A leucine at the very end of the chain marks one edge of the binding site on this target, a bacterial cupin domain-containing protein. The site also takes in the preceding helix and a strand near the start of the chain. The binder is a nanobody, numbered sequentially along its chain. All structures and outcomes here are computational predictions, plausible estimates rather than experimental measurements.

Target: MTSAYMQYPTGLDFCPLLEGLERDHCQCPHWGYVIEGSIRVNYEDGTEEVVGAGEIYYWPSGHTVFVEEAVKMVEFSPHDQMSQVLAHVVGKL

Starting nanobody: QVQLVESGGGLVQVGGSLRLSCVVSGSVSNLNYIGWYRQAPGKRREMVADIYGDIMLRYAGSVKGRFTISRDNAKKTSYLQMNNVKPEDTGVYYCRLIPGGDYWGQGTQVTVSS

Folding the sequences together gives this model.
């Protein structure tokens, strides 16, 4: 498991950054806590959730995210799966 | 060829501050990912802070609020400002770059003394 404190700006869309991964979604599960801001997660079946300040989340495999309001958050992920996703996302930048 | 050179390491007292620099030279198209990692004796190399896509920031929980990563694209340089240092911050600090490859510097030693 790896953990990090993260800051992401309003309007950040991970959909284009995740293209090319399995089914164009992040398959790395995430557990976390939103300190401030809000983030919308979309699943492969078309459902979505919004996670706001003070909320704990679990995002199973098969998700994308969009930052609705600039977030500060703490997130835990399996180390190897997260490292692969990071390398992919950096390559899309 | 791409080269990363860290500098600014040295001896610092507990509670003190130190600023590390990482200068990137060579044929690199961008600085879309730059990160700082550290390795203490007998431990694995672990992420301290990184910045990617100019706007996404991560910090290890142990340094959040004390360390600040920044980047100057014009100078091809990343900085790690280390404030309120603790004995557990002792180690070799490496910078990392990921455009067109996975590049690491040779590292700079930081030693925190009481």
């Amino acid at each position: 498991m790896t953990s990090a404190y993260m800051q992401y700006p309003t309007g950040l869309d991970f959909c284009p950054l995740l293209e090319g991964l399995e089914r164009d979604h992040c398959q790395c599960p995430h557990w976390g806590y939103v300190i401030e801001g809000s983030i919308r997660v979309n699943y492969e079946d078309g459902t979505e959730e919004v996670v706001g300040a003070g909320e704990i989340y679990y995002w199973p495999s098969g998700h994308t995210v969009f930052v609705e309001e600039a977030v500060k958050m703490v997130e835990f992920s399996p180390h190897d799966q997260m490292s692969q996703v990071l390398a992919h996302v950096v390559g899309k930048l | 060829q791409v080269q990363l050179v860290e500098s600014g390491g040295g001896l610092v007292q507990v509670g003190g501050s130190l600023r590390l620099s990482c200068v990137v030279s060579g044929s690199v198209s961008n600085l879309n990912y730059i990160g700082w990692y550290r390795q203490a004796p007998g431990k694995r190399r672990e992420m301290v802070a990184d910045i990617y896509g100019d706007i996404m920031l991560r910090y290890a929980g142990s340094v959040k609020g004390r360390f600040t990563i920044s980047r100057d694209n014009a100078k091809k340089t990343s900085y790690l400002q280390m404030n309120n240092v603790k004995p557990e911050d002792t180690g070799v600090y490496y910078c990392r770059l990921i455009p067109g490859g996975d590049y690491w510097g040779q590292g700079t030693q930081v030693t925190v003394s009481s």

At the outset, the binder's CDR2 runs alongside the target strand, while CDR1 and CDR3 reach the helix. Each candidate is made from the working design, the best so far, and compared with it.

Binder Y59, in CDR2, forms a backbone hydrogen bond with target Y5 and packs against it. What does Y59W do?

Result: The candidate ranks lower. The model cannot place it confidently on the target, so no new contacts explain the drop. Tryptophan may be too bulky here.

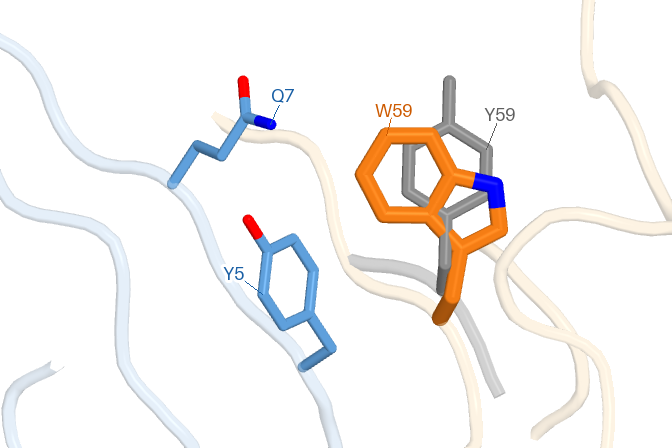
Y59W beside target Y5 and Q7, with the old side chain gray, the new one orange and target residues blue. Only one of the repeated predictions is pictured each time, with dashes for its possible hydrogen bonds; the text follows the consensus of the predictions, so the two can differ.

What happens when Y59G removes that side chain?

Result: The mutation is expected to hurt. The backbone bond to target Y5 survives, but the packing goes and the binder shifts. Binder G61 gains a backbone bond to target S3, while binder Y52 loses its contacts with target Y8 and L86. The ring probably helps hold the pose.

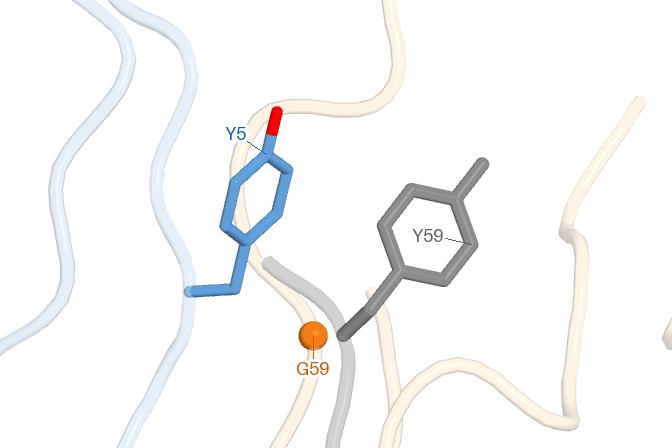
Y59G with target Y5.

How does Y33W, in CDR1, fare?

Result: It is predicted to be severely damaging. The tyrosine rests on L86 and V90 of the target helix, whereas tryptophan leaves the pose uncertain. The larger ring may not fit against the helix.

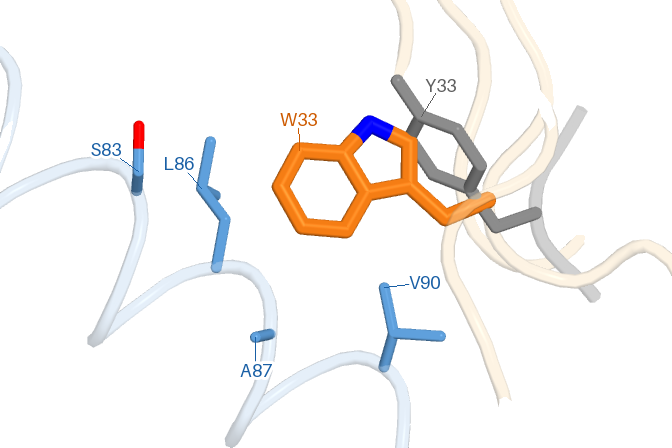
Y33W with target S83, L86, A87 and V90.

What follows from making CDR2 more polar with I55N?

Result: The candidate ranks higher and becomes the working design. Isoleucine packs on target P9, while asparagine only grazes P9 and Q7. The contacts do not explain the gain, though a small neutral polar group may suit a partly exposed spot.

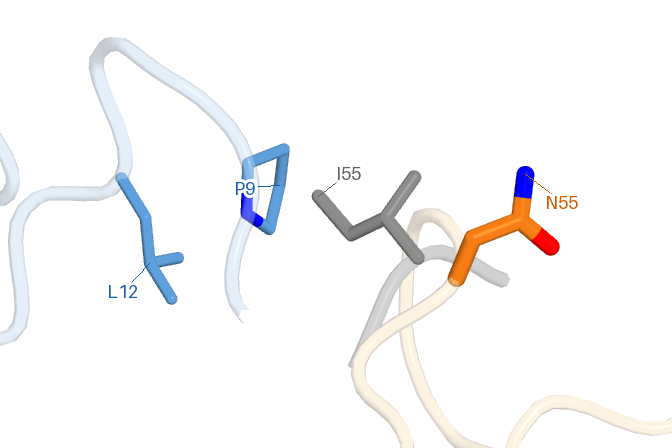
I55N with target P9 and L12.

Binder Y52, in CDR2, hydrogen-bonds to target Y8 and packs on L86 and L93. What is the effect of Y52M?

Result: This mutation is predicted to be advantageous and is carried forward. Methionine keeps only the L86 contact, and binder M56 moves from target L93 to F14. A flexible nonpolar chain may fit this hydrophobic patch well enough to outweigh the lost hydrogen bond.

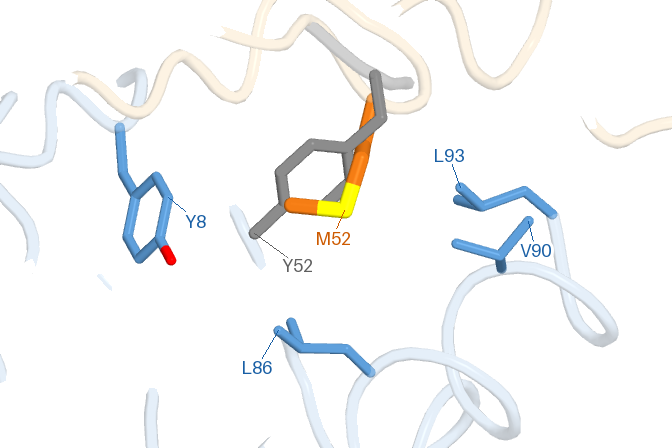
Y52M with target Y8, L86, V90 and L93.

How does a small branched side chain do with Y59V?

Result: It ranks lower. Valine retains both the backbone bond and the packing with target Y5, so the contacts give no clear cause. It may cover Y5 less well than a flat ring does.

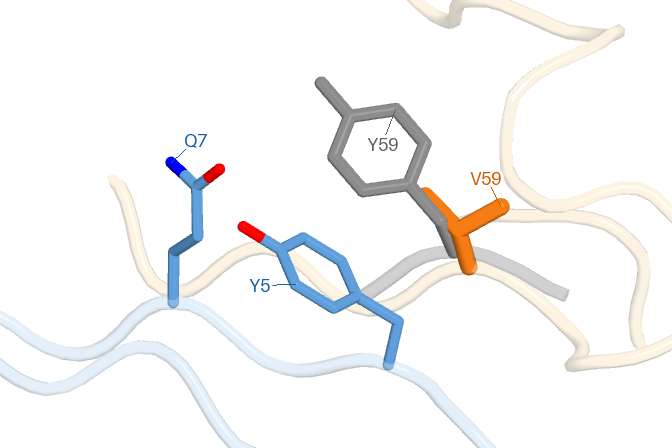
Y59V with target Y5 and Q7.

What comes of G53A/R58F, both in CDR2?

Result: The pair is expected to hurt badly. Alanine loses glycine's faint contact with target L93. Phenylalanine keeps arginine's contacts with target M6 and L86 and adds A4, and binder R44 gains a salt bridge to target D80. The added contacts do not account for the drop, and neither mutation can be blamed alone.

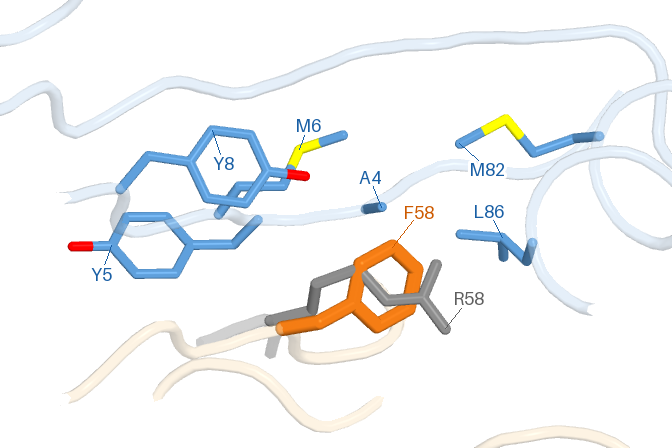
R58F with target A4, Y5, M6, Y8, M82 and L86.

Where does G53D/N55Y rank?

Result: Below the working design. Aspartate packs on target L93 and tyrosine on P9, where the old residues make only glancing contact. A charge against leucine could be costly, as could a large ring at binder position 55, but their effects cannot be separated.

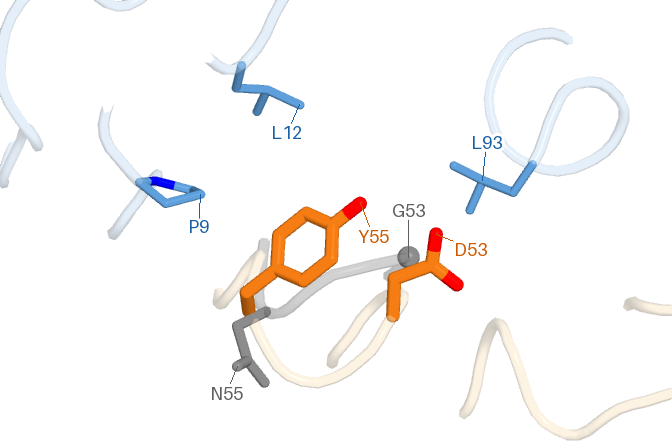
G53D/N55Y with target P9, L12 and L93.

What about a different ring, with Y59H?

Result: Histidine is predicted to be tolerated, ranking about level, and the working design keeps tyrosine. The bond and packing with target Y5 persist, while binder G61 bonds to target S3 and binder K64 reaches target V74. Taken with tryptophan, glycine and valine, this suggests a preference for a single flat ring.

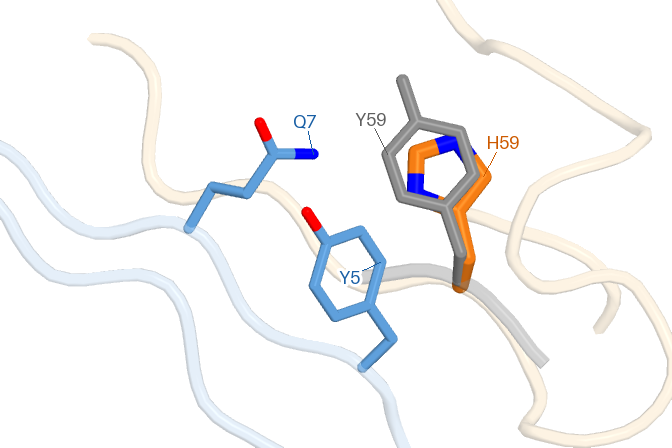
Y59H with target Y5 and Q7.

Binder L57, in CDR2, makes a backbone hydrogen bond with target Q7 and packs against it. What does L57N do?

Result: The mutation is predicted to be damaging. Asparagine keeps the bond but loses the packing, although binder M56 regains target L93. Leucine's nonpolar bulk may shelter the paired backbones from water.

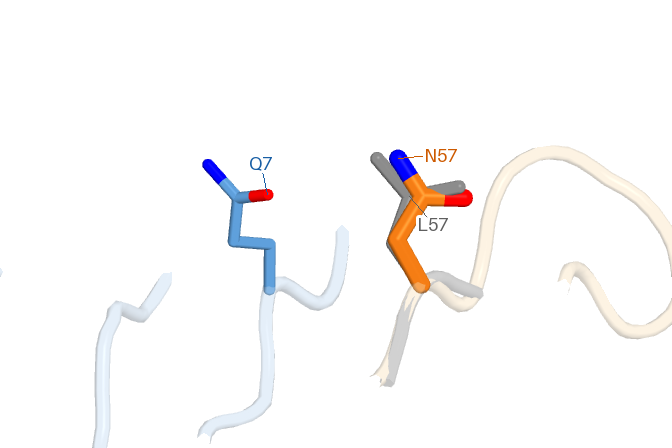
L57N with target Q7.

How does G53M/R58I compare?

Result: It ranks higher and becomes the working design. Where glycine only brushes target L93, methionine packs on both L93 and L17. Isoleucine keeps arginine's contact with target M6 and trades L86 for Y8. Binder G61 and K64 also engage target S3 and V74, respectively. Better nonpolar coverage is a plausible cause, though the credit belongs to the pair.

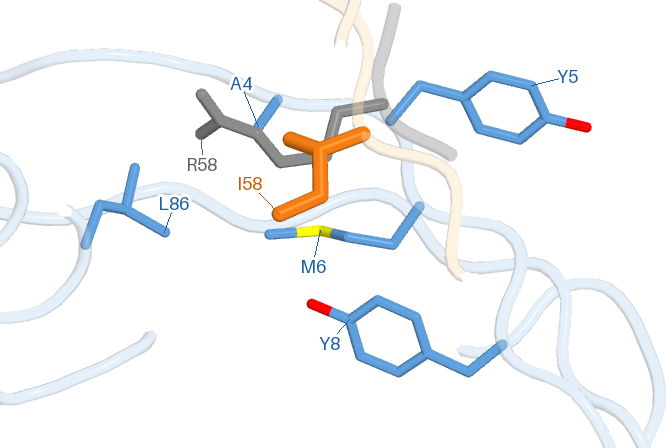
R58I with target A4, Y5, M6, Y8 and L86.

What is the effect of N32V/L57V, spanning CDR1 and CDR2?

Result: The candidate ranks far lower. Binder V32 packs on target L93, which asparagine hardly reaches. Binder V57 keeps the backbone bond to target Q7 but loses leucine's packing. Either mutation, or both, could be responsible.

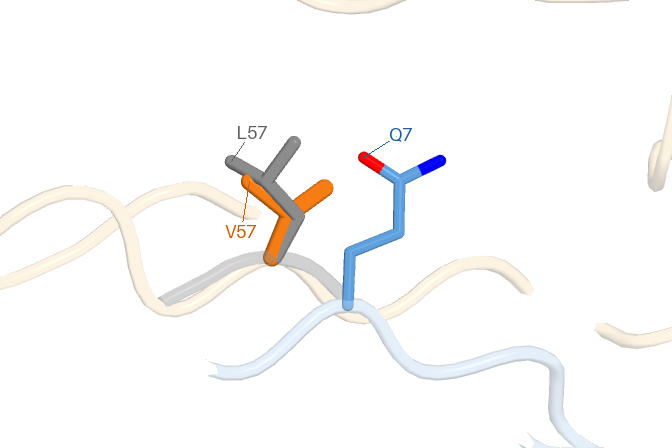
L57V with target Q7.

And what of N32V/M52V?

Result: This combination is predicted to be strongly damaging. Binder V32 again meets target L93, but V52 only skims it, whereas M52 packs on it in the working design. Binder K64 also loses target V74, though the R44 salt bridge to target D80 reappears. Both valine pairs contain N32V, which makes it suspect without isolating it.

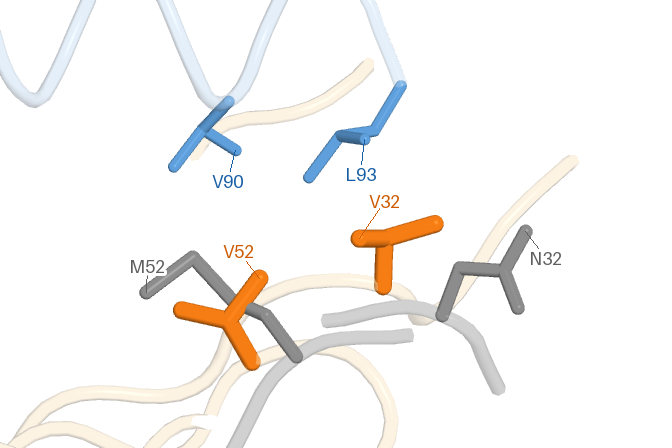
N32V/M52V with target V90 and L93.

What does a negative charge from N55D do?

Result: It is expected to hurt. Aspartate lies as lightly against target Q7 and P9 as asparagine does, so the contacts offer no explanation. Since the two are similar in shape, the charge is a likely cause.

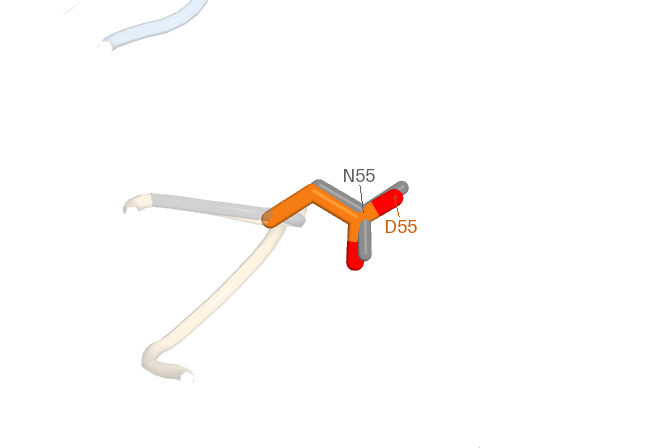
N55D, with no target residue close enough to be drawn.

How does a positive charge from M52R fare?

Result: The candidate falls far below the working design in rank. Arginine packs on target L93 just as methionine does, but probably pays a price for bringing a charge onto a hydrophobic surface.

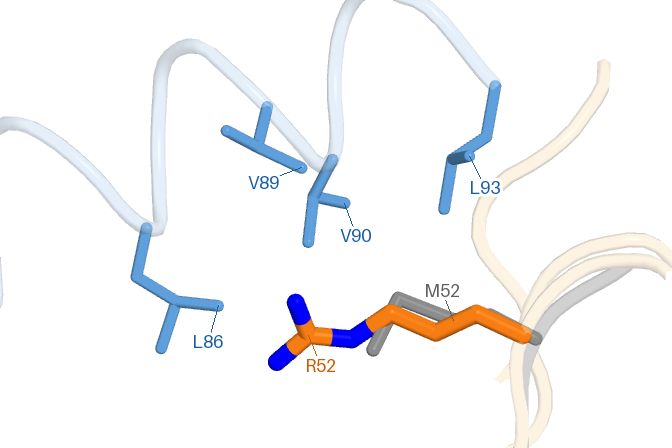
M52R with target L86, V89, V90 and L93.

What happens when L57I moves the side chain's branch point?

Result: The mutation is predicted to be tolerated, with a similar rank, and leucine stays. Isoleucine keeps the backbone bond to target Q7 but loses the packing. That packing alone therefore seems not to explain the asparagine result, and nonpolar character at this size may matter more.

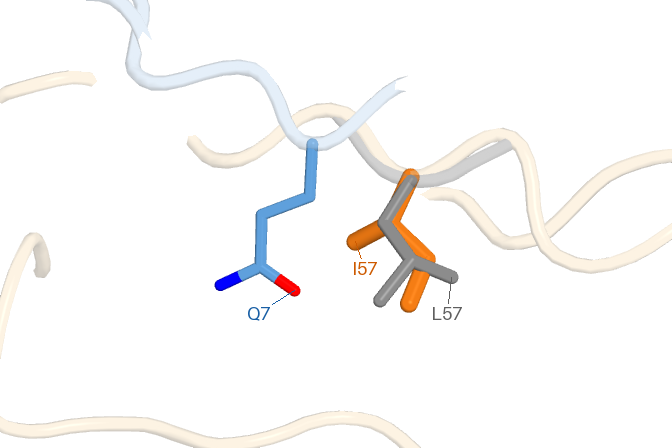
L57I with target Q7.

The best design overall carries Y52M/G53M/I55N/R58I. It ranks far higher than the starting nanobody, and its interface is predicted with confidence.

Final nanobody: QVQLVESGGGLVQVGGSLRLSCVVSGSVSNLNYIGWYRQAPGKRREMVADIMMDNMLIYAGSVKGRFTISRDNAKKTSYLQMNNVKPEDTGVYYCRLIPGGDYWGQGTQVTVSS

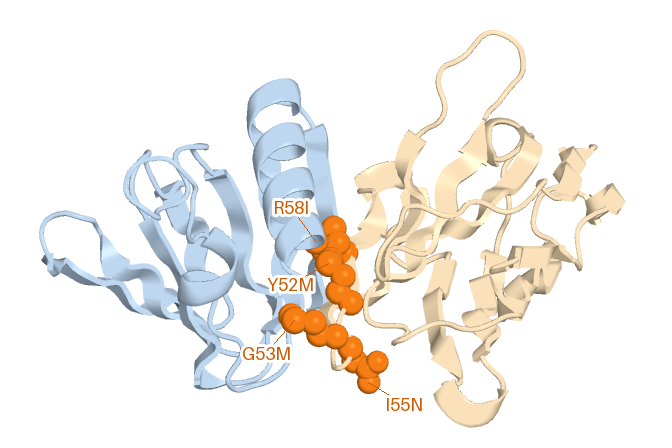
The final complex, with the target pale blue, the binder pale orange and side chains that differ from the start as orange spheres.

For this target, the predictions favor a binder that pairs with the strand and covers the nonpolar surface beside it. Binder L57, Y59 and G61 make backbone bonds to target Q7, Y5 and S3, respectively, with binder K64 lying against target Y5 and V74. The side chains matter even where these bonds persist: position 57 suits leucine or isoleucine, and position 59 suits tyrosine or histidine.

On the nonpolar surface, the predictions favor flexible methionine at binder position 52, against target L93, and the combination of M53, on target L17 and L93, with I58, on target M6 and Y8. Binder M56 covers target Y8, L12 and F14, and binder Y33 and I98 rest on target V90, although positions 56 and 98 are never varied. Position 55, at the rim, does best with neutral asparagine.

The predictions argue against tryptophan at binder position 33 or 59, glycine or valine at 59, asparagine at 57, arginine at 52 and aspartate at 55. G53A/R58F, G53D/N55Y and both N32V combinations are disfavored only as pairs. Each of them adds contacts, so more contact alone is no sign of stronger predicted binding.